Mutating an antibody Fv against a PadR transcription regulator

The surface covered by this antibody Fv was a patch of helices and adjoining loops on a PadR N-terminal domain-containing transcription regulator from Lactobacillales. It offered exposed tyrosines, a glycine-rich stretch with accessible backbone, and a loop carrying a proline among charged residues.

The target sequence: MNNSQLLKGTLEGCVLAILNTKEVYGYELVYLLRQKGFNQVVGGTIYPLLQKLERQGCVTSIKRPSEDGPDRKYYTLTAKGQQQLAQFDKEWQTLTTIVADLLHTNQEEQE

The starting Fv: VH: QVQLQQSGTELVMPGASVKMSCKASGYSLKYYEMHWVKQRPGQGLEWIGSIHLEEDSISHNEKFKGKATLTVDESSSTAYMQLSSLTSEDSAVYFCSRYDPDEGFAEYWGQGTSVTVSS VL: DIVLTQSPAILSVSPGERVSFSCRASQNIISTVHWYQQRTNESPRLIIKYAKTLASGIPSRFSGSGSGTDFTLSINSVESEDIADYYCQQYYILPMTFGGGTKLELK

Computed backbone of the complex, before any changes:
Amino acid sequence: MNNSQLLKGTLEGCVLAILNTKEVYGYELVYLLRQKGFNQVVGGTIYPLLQKLERQGCVTSIKRPSEDGPDRKYYTLTAKGQQQLAQFDKEWQTLTTIVADLLHTNQEEQE
Amino acid sequence: QVQLQQSGTELVMPGASVKMSCKASGYSLKYYEMHWVKQRPGQGLEWIGSIHLEEDSISHNEKFKGKATLTVDESSSTAYMQLSSLTSEDSAVYFCSRYDPDEGFAEYWGQGTSVTVSS
Amino acid sequence: DIVLTQSPAILSVSPGERVSFSCRASQNIISTVHWYQQRTNESPRLIIKYAKTLASGIPSRFSGSGSGTDFTLSINSVESEDIADYYCQQYYILPMTFGGGTKLELK
């Protein structure tokens, strides 16, 4: 992923999708995104996004103590966040269908 | 209190290797990214790479792959960087720094290790 | 890689003057830029995090602003202890990069 605008446009939906499956803390979310192929993502990518989603009421967090590590904020998806994920899913399906159709047409013309 | 204490000045020959240390105290090294930064005399800061023990992850600036090897010894609370195949371009001060695992800024820095590669 | 361009390379000022440091990113990094001060023969010191939040122990004469690609560090009344090199840094995506630095010196 070498275009920050494309990353910005899709990353929020991906974060919502992960949170729809389980509660995670910030670095765990970074790890999961990297495992899916977002190799450039770091804490500084995600932290502002999580703050934005929390201000919008799309996620909630709870701070839990740790025995020998830092206290961590764990994030979960709210009902409003689930609605925003559903909207993203719809918009993404529309967009990807359009882009795929255009790219397929390009390959056929070059043959 | 958080402190990062780096090993002393190194004077080395071209072609050799050097291994420097960064001893962490006042926190558990396991849960934080440890980063290494190069600064040539009179020049700016250049990121070398990072290691995060809890996630077993290492990241390198592409420029330093094969040059720098990052390791951690949790039992001694010490991070290490080994530089191989030294040239005069490797003469610099090398800093370690601890980054916040969630927010990603460097609040704590070691004092630096000066490496001079003799001609 | 995200390139951070700092300007000017050198700022020469008298004590008490207001000074501003510019950092321009080659891509939108939202607000994920941090500013470091480095005095001669010292380690870098974090002064501003996330474009505008003062780090712990940093005097209120320092401030930061900007978002997206254009960021500014300001000192509203320069003191002699502020003479240093100043670097912006992004850690929005890998690889982490620094700006080339701006040297603050006294006239």
């Amino acid at each position: 992923m070498n275009n920050s605008q494309l990353l910005k446009g899709t990353l929020e939906g991906c974060v919502l999708a992960i949170l729809n499956t389980k509660e995670v803390y910030g670095y765990e979310l970074v790890y999961l995104l990297r495992q899916k192929g977002f190799n450039q993502v770091v804490g500084g990518t995600i932290y502002p996004l999580l703050q934005k989603l929390e201000r919008q009421g799309c996620v909630t967090s709870i701070k839990r103590p740790s025995e020998d590590g830092p206290d961590r904020k764990y994030y979960t998806l709210t009902a409003k966040g689930q609605q925003q994920l559903a909207q993203f899913d719809k918009e993404w399906q529309t967009l990807t269908t359009i882009v795929a159709d255009l790219l397929h047409t390009n390959q056929e013309e070059q043959e | 209190q958080v402190q990062l204490q780096q090993s002393g000045t190194e004077l080395v020959m071209p072609g050799a290797s050097v291994k420097m240390s960064c001893k962490a105290s006042g926190y558990s090294l396991k849960y934080y990214e440890m980063h290494w930064v190069k600064q040539r005399p009179g020049q700016g800061l250049e990121w070398i790479g990072s290691i995060h023990l809890e996630e077993d992850s290492i990241s390198h600036n592409e420029k330093f792959k094969g040059k720098a090897t990052l390791t951690v010894d949790e039992s001694s609370s010490t991070a290490y960087m080994q530089l191989s195949s030294l040239t005069s371009e490797d003469s610099a001060v090398y800093f370690c720094s601890r980054y916040d695992p969630d927010e990603g800024f460097a609040e704590y820095w070691g004092q630096g290790t000066s490496v001079t590669v003799s001609s | 890689d995200i390139v951070l361009t700092q300007s000017p390379a050198i700022l020469s000022v008298s004590p008490g003057e207001r000074v501003s440091f510019s950092c321009r990113a080659s891509q939108n990094i939202i607000s994920t830029v941090h500013w470091y001060q480095q005095r001669t023969n010292e380690s870098p010191r974090l002064i501003i995090k996330y474009a505008k939040t003062l780090a712990s122990g940093i005097p209120s004469r320092f401030s930061g602003s900007g978002s997206g690609t254009d960021f500014t560090l300001s000192i509203n009344s320069v003191e002699s202890e502020d003479i240093a090199d100043y670097y912006c840094q992004q850690y929005y995506i890998l690889p982490m990069t620094f700006g080339g630095g701006t040297k603050l010196e006294l006239k």

All structures and binding effects described here were predicted by computation, and none was measured. Numbering is sequential along each chain and follows no antibody scheme. Binder residues are marked heavy or light, and all others are the target's.

At the outset, the heavy chain covered target Y27 and the D68–P70 loop, while the light chain lay along target Q40–P48 and reached S4. Each candidate was made from the running best and compared with it.

1. For the binder carrying heavy D102E and light Y92S, predicted association was strongly disfavored relative to the starting design. The longer heavy E102 settled against target G26 and Y27, which the aspartate had only grazed. Light S92 kept the backbone hydrogen bond to target T45 but lacked the ring's packing there. Lost packing or a poorly placed carboxylate could have been responsible, but the mutations were not separated.

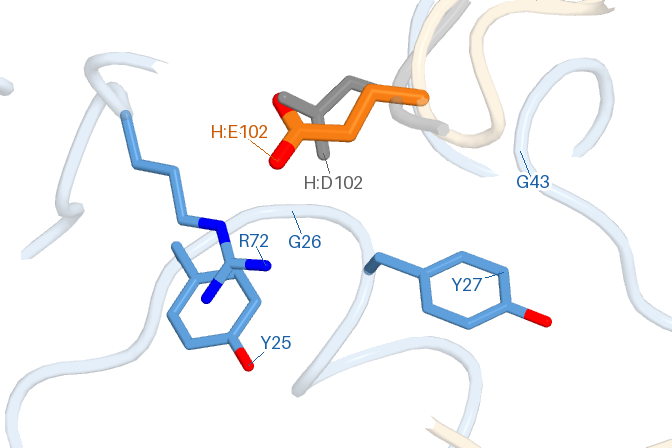
Heavy D102E near target G26, Y27 and G43, with the old side chain gray, the new one orange and target residues blue. Dashes in these pictures mark polar contacts in a single prediction; only those that persist from model to model count as bonds in the text.

2. The variant with heavy Y31I and S57G and light T32P and L94M was predicted to bind far less tightly than the running best. It could not be placed reliably, so its contacts were unknown. Previously, heavy Y31 had covered the target's D68–P70 loop, light T32 had hydrogen-bonded to the G44 backbone, and light L94 had rested on Q40 and V42. Several footholds may have been disturbed together.

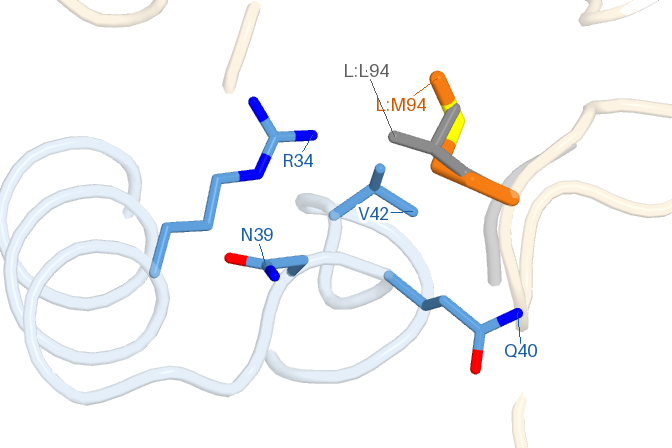
Light L94M, overlaid on the earlier design's pose, near target Q40 and V42.

3. Heavy Y31L alone was computed to be unfavorable for binding. The tyrosine had hydrogen-bonded to target D68 and lain across D68, G69 and P70, whereas leucine only packed against D68. A flat ring probably suited this glycine-proline surface better than a branched side chain.

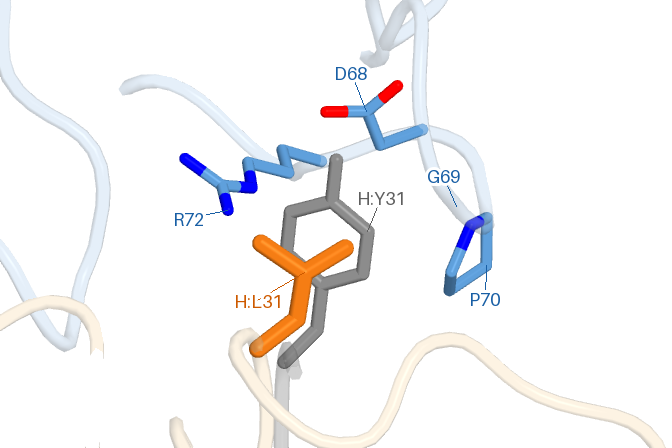
Heavy Y31L beside target D68, G69 and P70.

4. The predicted effect of heavy S28R and E33F with light Y50Q and Y92R was a large reduction in binding. No dependable model of the complex emerged. The mutations removed the heavy E33 carboxylate that had bonded to target Y27, along with light-chain rings that had covered target Y47, P48 and T45. Any of these losses might have mattered.

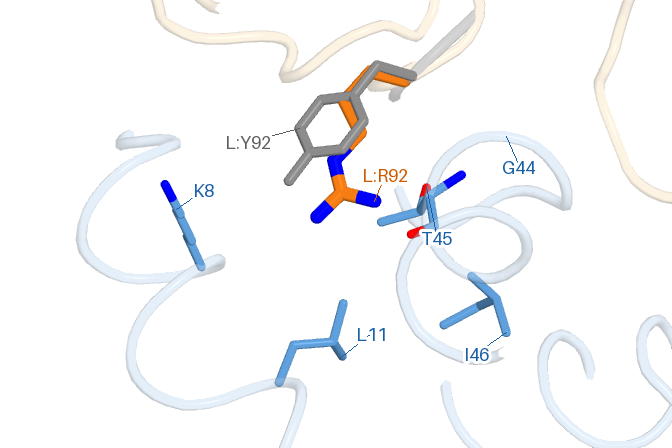
Light Y92R, superposed on the earlier design's pose, near target G44, T45 and I46.

5. With heavy E55Y and light I30V in place, the binder was predicted to outbind the running best. Heavy Y55 retained the glutamate's packing against target Y27 and Y31 and added packing and a hydrogen bond with Y25. Heavy S57 also gained a hydrogen bond to target R34. Light residue 30 made no persistent contact in either form, so an uncharged ring among the target's tyrosines seemed the likelier explanation, though it was not isolated. Both mutations were carried forward.

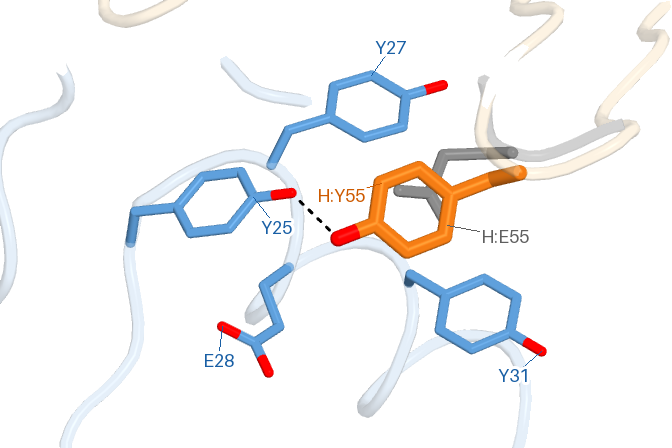
Heavy E55Y among target Y25, Y27, E28 and Y31.

6. For the candidate carrying heavy H52W and light Q27Y, modelled association was disfavored relative to the running best. Heavy W52 touched target Y27 as the histidine had, but heavy E33 lost its hydrogen bond and packing with that tyrosine. Light Y27 met target N3, where the glutamine had brushed S4. The bulky indole may have crowded heavy E33 away from its partner.

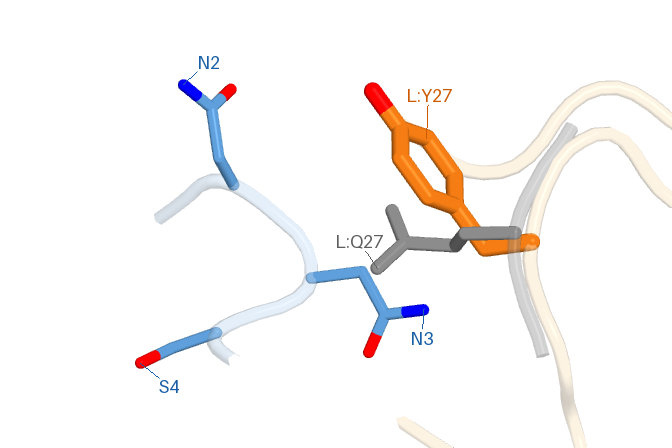
Light Q27Y beside target N2, N3 and S4.

7. The complex with heavy Y31R and Y32D and light Y50W and Y91H was predicted to be much weaker than that of the running best. Heavy R31 hydrogen-bonded to target S66 and the P70 backbone but brought its positive charge close to R72. Heavy D32 gave up the packing against target P70, and light W50 retained P48 but lost Y47, as did heavy E103. Light H91 stayed on target V42 and added a backbone bond to G44. The new hydrogen bonds apparently could not offset repulsion and lost packing.

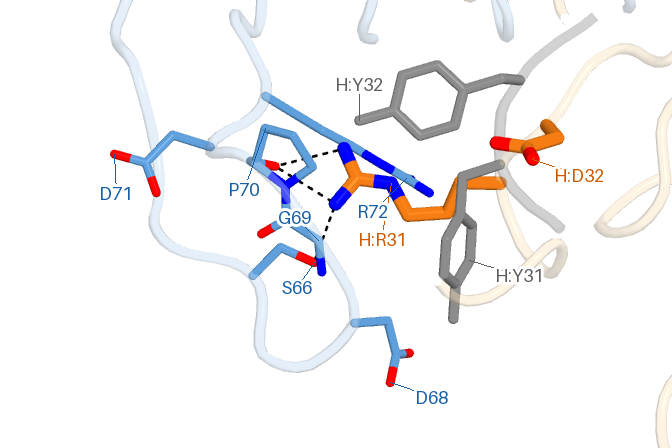
Heavy Y31R and Y32D near target S66, D68, P70 and R72.

8. Heavy Y31F had essentially no effect on predicted binding. Phenylalanine lost the hydrogen bond to target D68 but still covered D68, G69 and P70. Set beside the leucine of candidate 3, this suggested that the ring mattered more than its hydroxyl. The running best kept the tyrosine.

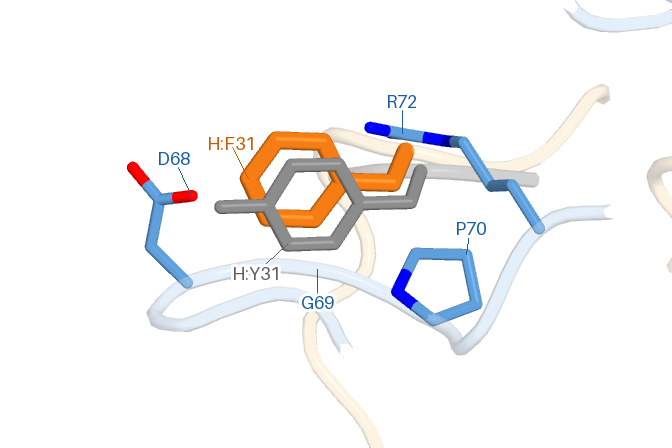
Heavy Y31F beside target D68, G69 and P70.

9. The computed effect of heavy P101L on binding was an improvement. Both side chains packed against target P70, and heavy Y31 now gained a hydrogen bond to the D68 backbone. Leucine may have fitted better, or removing proline may have let the binder's loop relax; the contacts did not settle which. The mutation was carried forward.

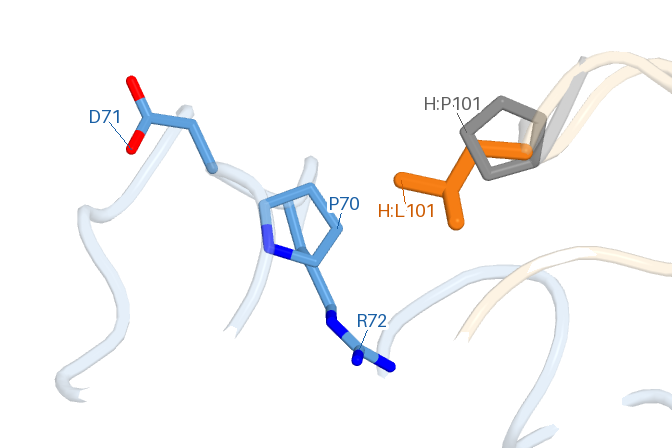
Heavy P101L near target P70, D71 and R72.

10. With heavy E103K in place, the binder was expected to roughly match the running best. Lysine lost the glutamate's hydrogen bond to target Y47 but still lay against that residue. Tolerance of a charge reversal suggested that the aliphatic part of the side chain counted for more than its tip. The mutation was not adopted from this candidate.

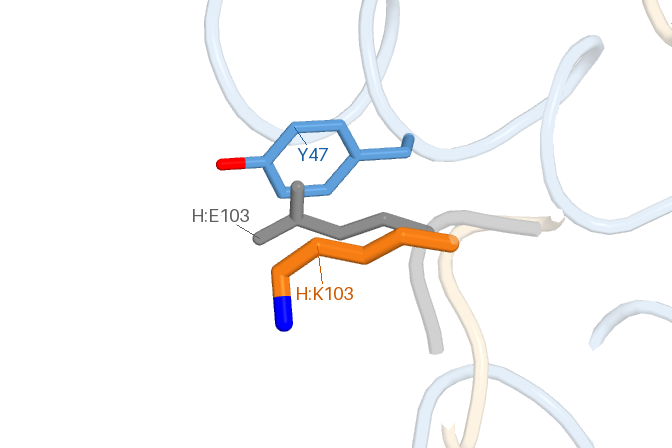
Heavy E103K beside target Y47.

11. For the binder carrying heavy E33F and Y55M, predicted association was strongly disfavored. Heavy F33 touched target Y27 without the former hydrogen bond, and heavy M55 kept Y27 but let go of target Y25 and Y31. Heavy H52 also lost target Y27, and heavy S57 its bond to R34. The network around the target's tyrosines seemed to have loosened, though neither mutation could be blamed alone.

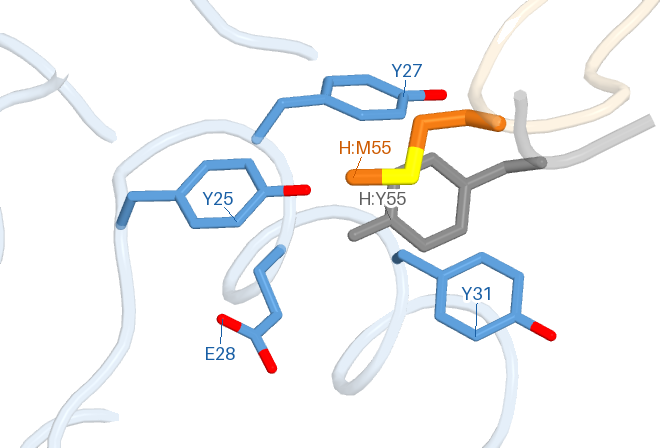
Heavy Y55M among target Y25, Y27, E28 and Y31.

12. The variant with heavy H52Y, Y55L, E103K and E107T was modelled as binding far less tightly than the running best. Heavy Y52 still met target Y27, and heavy L55 kept target Y27 and Y31 but lost Y25. Heavy K103 no longer held target Y47, while heavy residue 107 lacked stable contact in either form. Heavy L101 shifted from target P70 to Y27, and light Y50 lost P48. Such scattered changes suggested a shift in how the Fv sat, with no single cause evident.

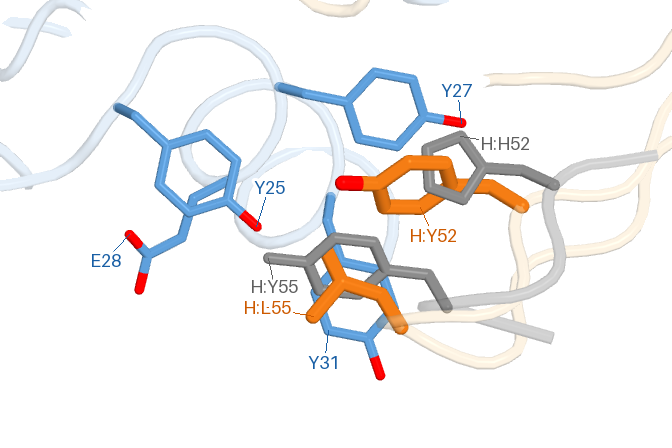
Heavy Y55L and H52Y near target Y25, Y27 and Y31.

13. Heavy D102Y was unfavorable for predicted binding. The aspartate had only skimmed target G43, whereas tyrosine reached G26 and K73 and hydrogen-bonded to the K73 backbone. Meanwhile heavy Y31 lost its bond to the target D68 backbone. The contacts did not readily explain the result, although accommodating the ring may have strained the neighboring fit.

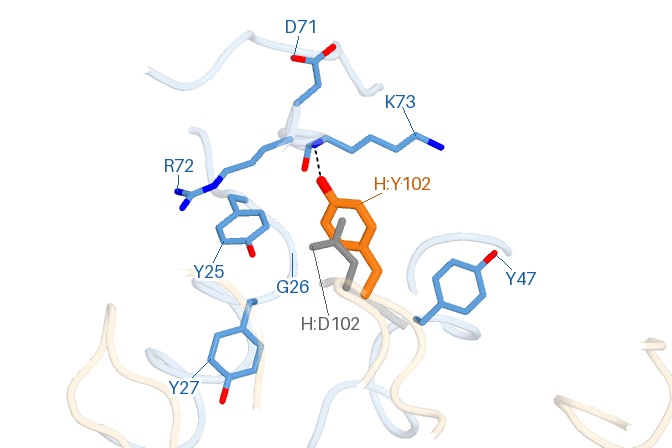
Heavy D102Y near target G26, Y47, R72 and K73.

14. The predicted effect of heavy H52E, S57L and E103K with light M96S was an improvement in binding. Heavy E52 stayed against target Y27, and heavy L57 joined it there, giving up the serine's hydrogen bond to R34, which heavy S59 took over. Heavy K103 kept only the packing against target Y47, and light residue 96 had no lasting contact before or after. Since heavy E103K alone had been neutral, fuller enclosure of target Y27 was a plausible but unproven explanation. All four mutations were carried forward.

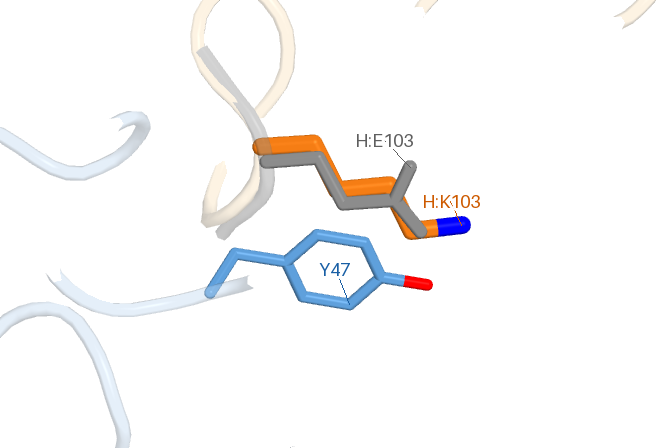
Heavy E103K next to target Y47.

15. With heavy E54L and S59N in place, the binder was predicted to hold about level with the running best. Heavy L54 gave up the salt bridge to target R72 and the hydrogen bond to Y25, while heavy N59 preserved the bond to R34. The salt bridge may have been worth little, as is common near solvent, or repacking elsewhere may have compensated. Neither mutation was kept.

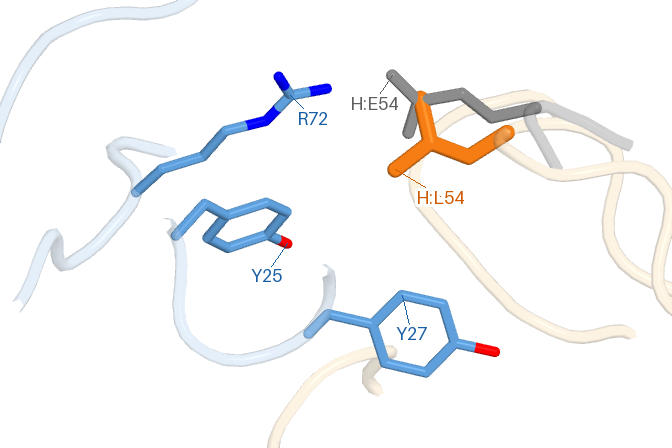
Heavy E54L near target Y25, Y27 and R72.

16. For the candidate carrying heavy K103N and light Y91S, Y92E and L94K, computed association was strongly disfavored. Its placement was too uncertain to assign contacts. The original light-chain side chains had covered target V42, T45 and Q40, with backbone hydrogen bonds alongside, and heavy K103 had rested on Y47. Small or charged replacements probably supported this close, partly nonpolar fit poorly.

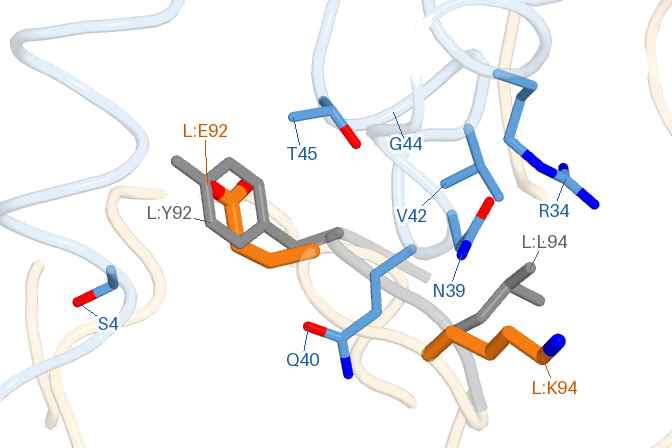
Light L94K and Y92E, overlaid on the earlier design's pose, near target Q40, V42 and T45.

17. The heavy Y55L variant was predicted to bind about as tightly as the running best. Leucine lost the hydrogen bond to target Y25 and the packing against Y25 and E28, but retained target Y27 and Y31. In this background a nonpolar side chain apparently sufficed, which cautioned against blaming this mutation alone for candidate 12. The tyrosine stayed.

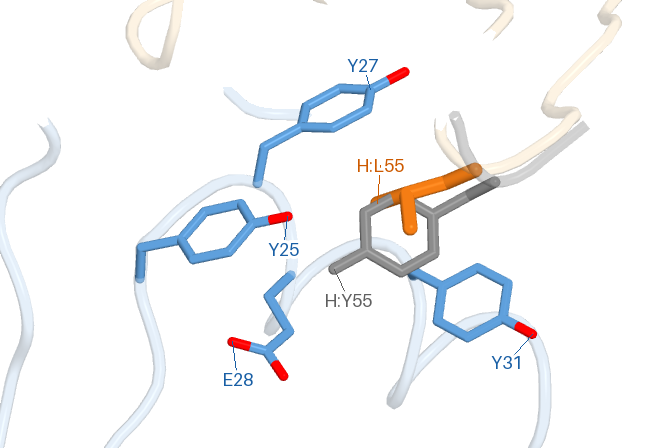
Heavy Y55L among target Y25, Y27, E28 and Y31.

The best design overall was candidate 14, carrying heavy H52E, E55Y, S57L, P101L and E103K and light I30V and M96S. It was predicted to bind far better than the starting Fv, and its interface was modelled with confidence.

Its sequence: VH: QVQLQQSGTELVMPGASVKMSCKASGYSLKYYEMHWVKQRPGQGLEWIGSIELEYDLISHNEKFKGKATLTVDESSSTAYMQLSSLTSEDSAVYFCSRYDLDKGFAEYWGQGTSVTVSS VL: DIVLTQSPAILSVSPGERVSFSCRASQNIVSTVHWYQQRTNESPRLIIKYAKTLASGIPSRFSGSGSGTDFTLSINSVESEDIADYYCQQYYILPSTFGGGTKLELK

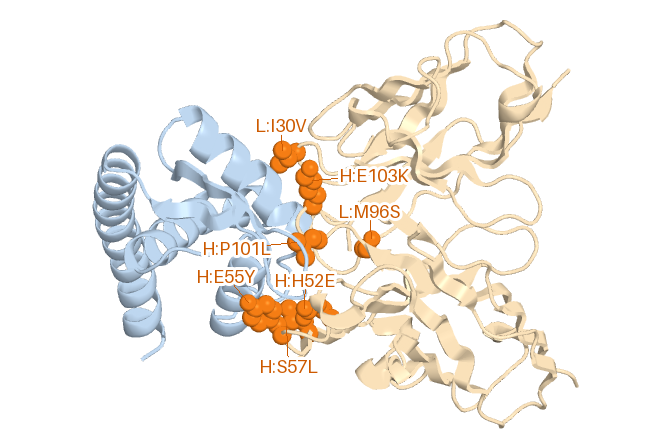
The whole final complex, with the target pale blue, the binder pale orange and side chains that differ from the start as orange spheres.

On the target's D68–P70 loop, the predictions favored an aromatic ring at heavy 31, either tyrosine or phenylalanine, and leucine over proline at heavy 101, with heavy Y32 alongside. Around target Y27, they favored a hydrogen-bonding glutamate at heavy 33, tyrosine or leucine at heavy 55, and the combination of heavy E52 and L57, although much of that evidence came from grouped mutations. Heavy 103 accepted either glutamate or lysine against target Y47, and the heavy E54 salt bridge appeared dispensable.

Along target Q40–P48, the favored designs kept light T32 for its hydrogen bond and light Y50, Y91, Y92 and L94 for aromatic or aliphatic packing. Every candidate that altered this group was predicted to bind far worse, though none of these positions was tested alone. The predictions also argued against larger side chains at heavy 102 and, more tentatively, against bulky rings at heavy 52 or a positive charge beside target R72.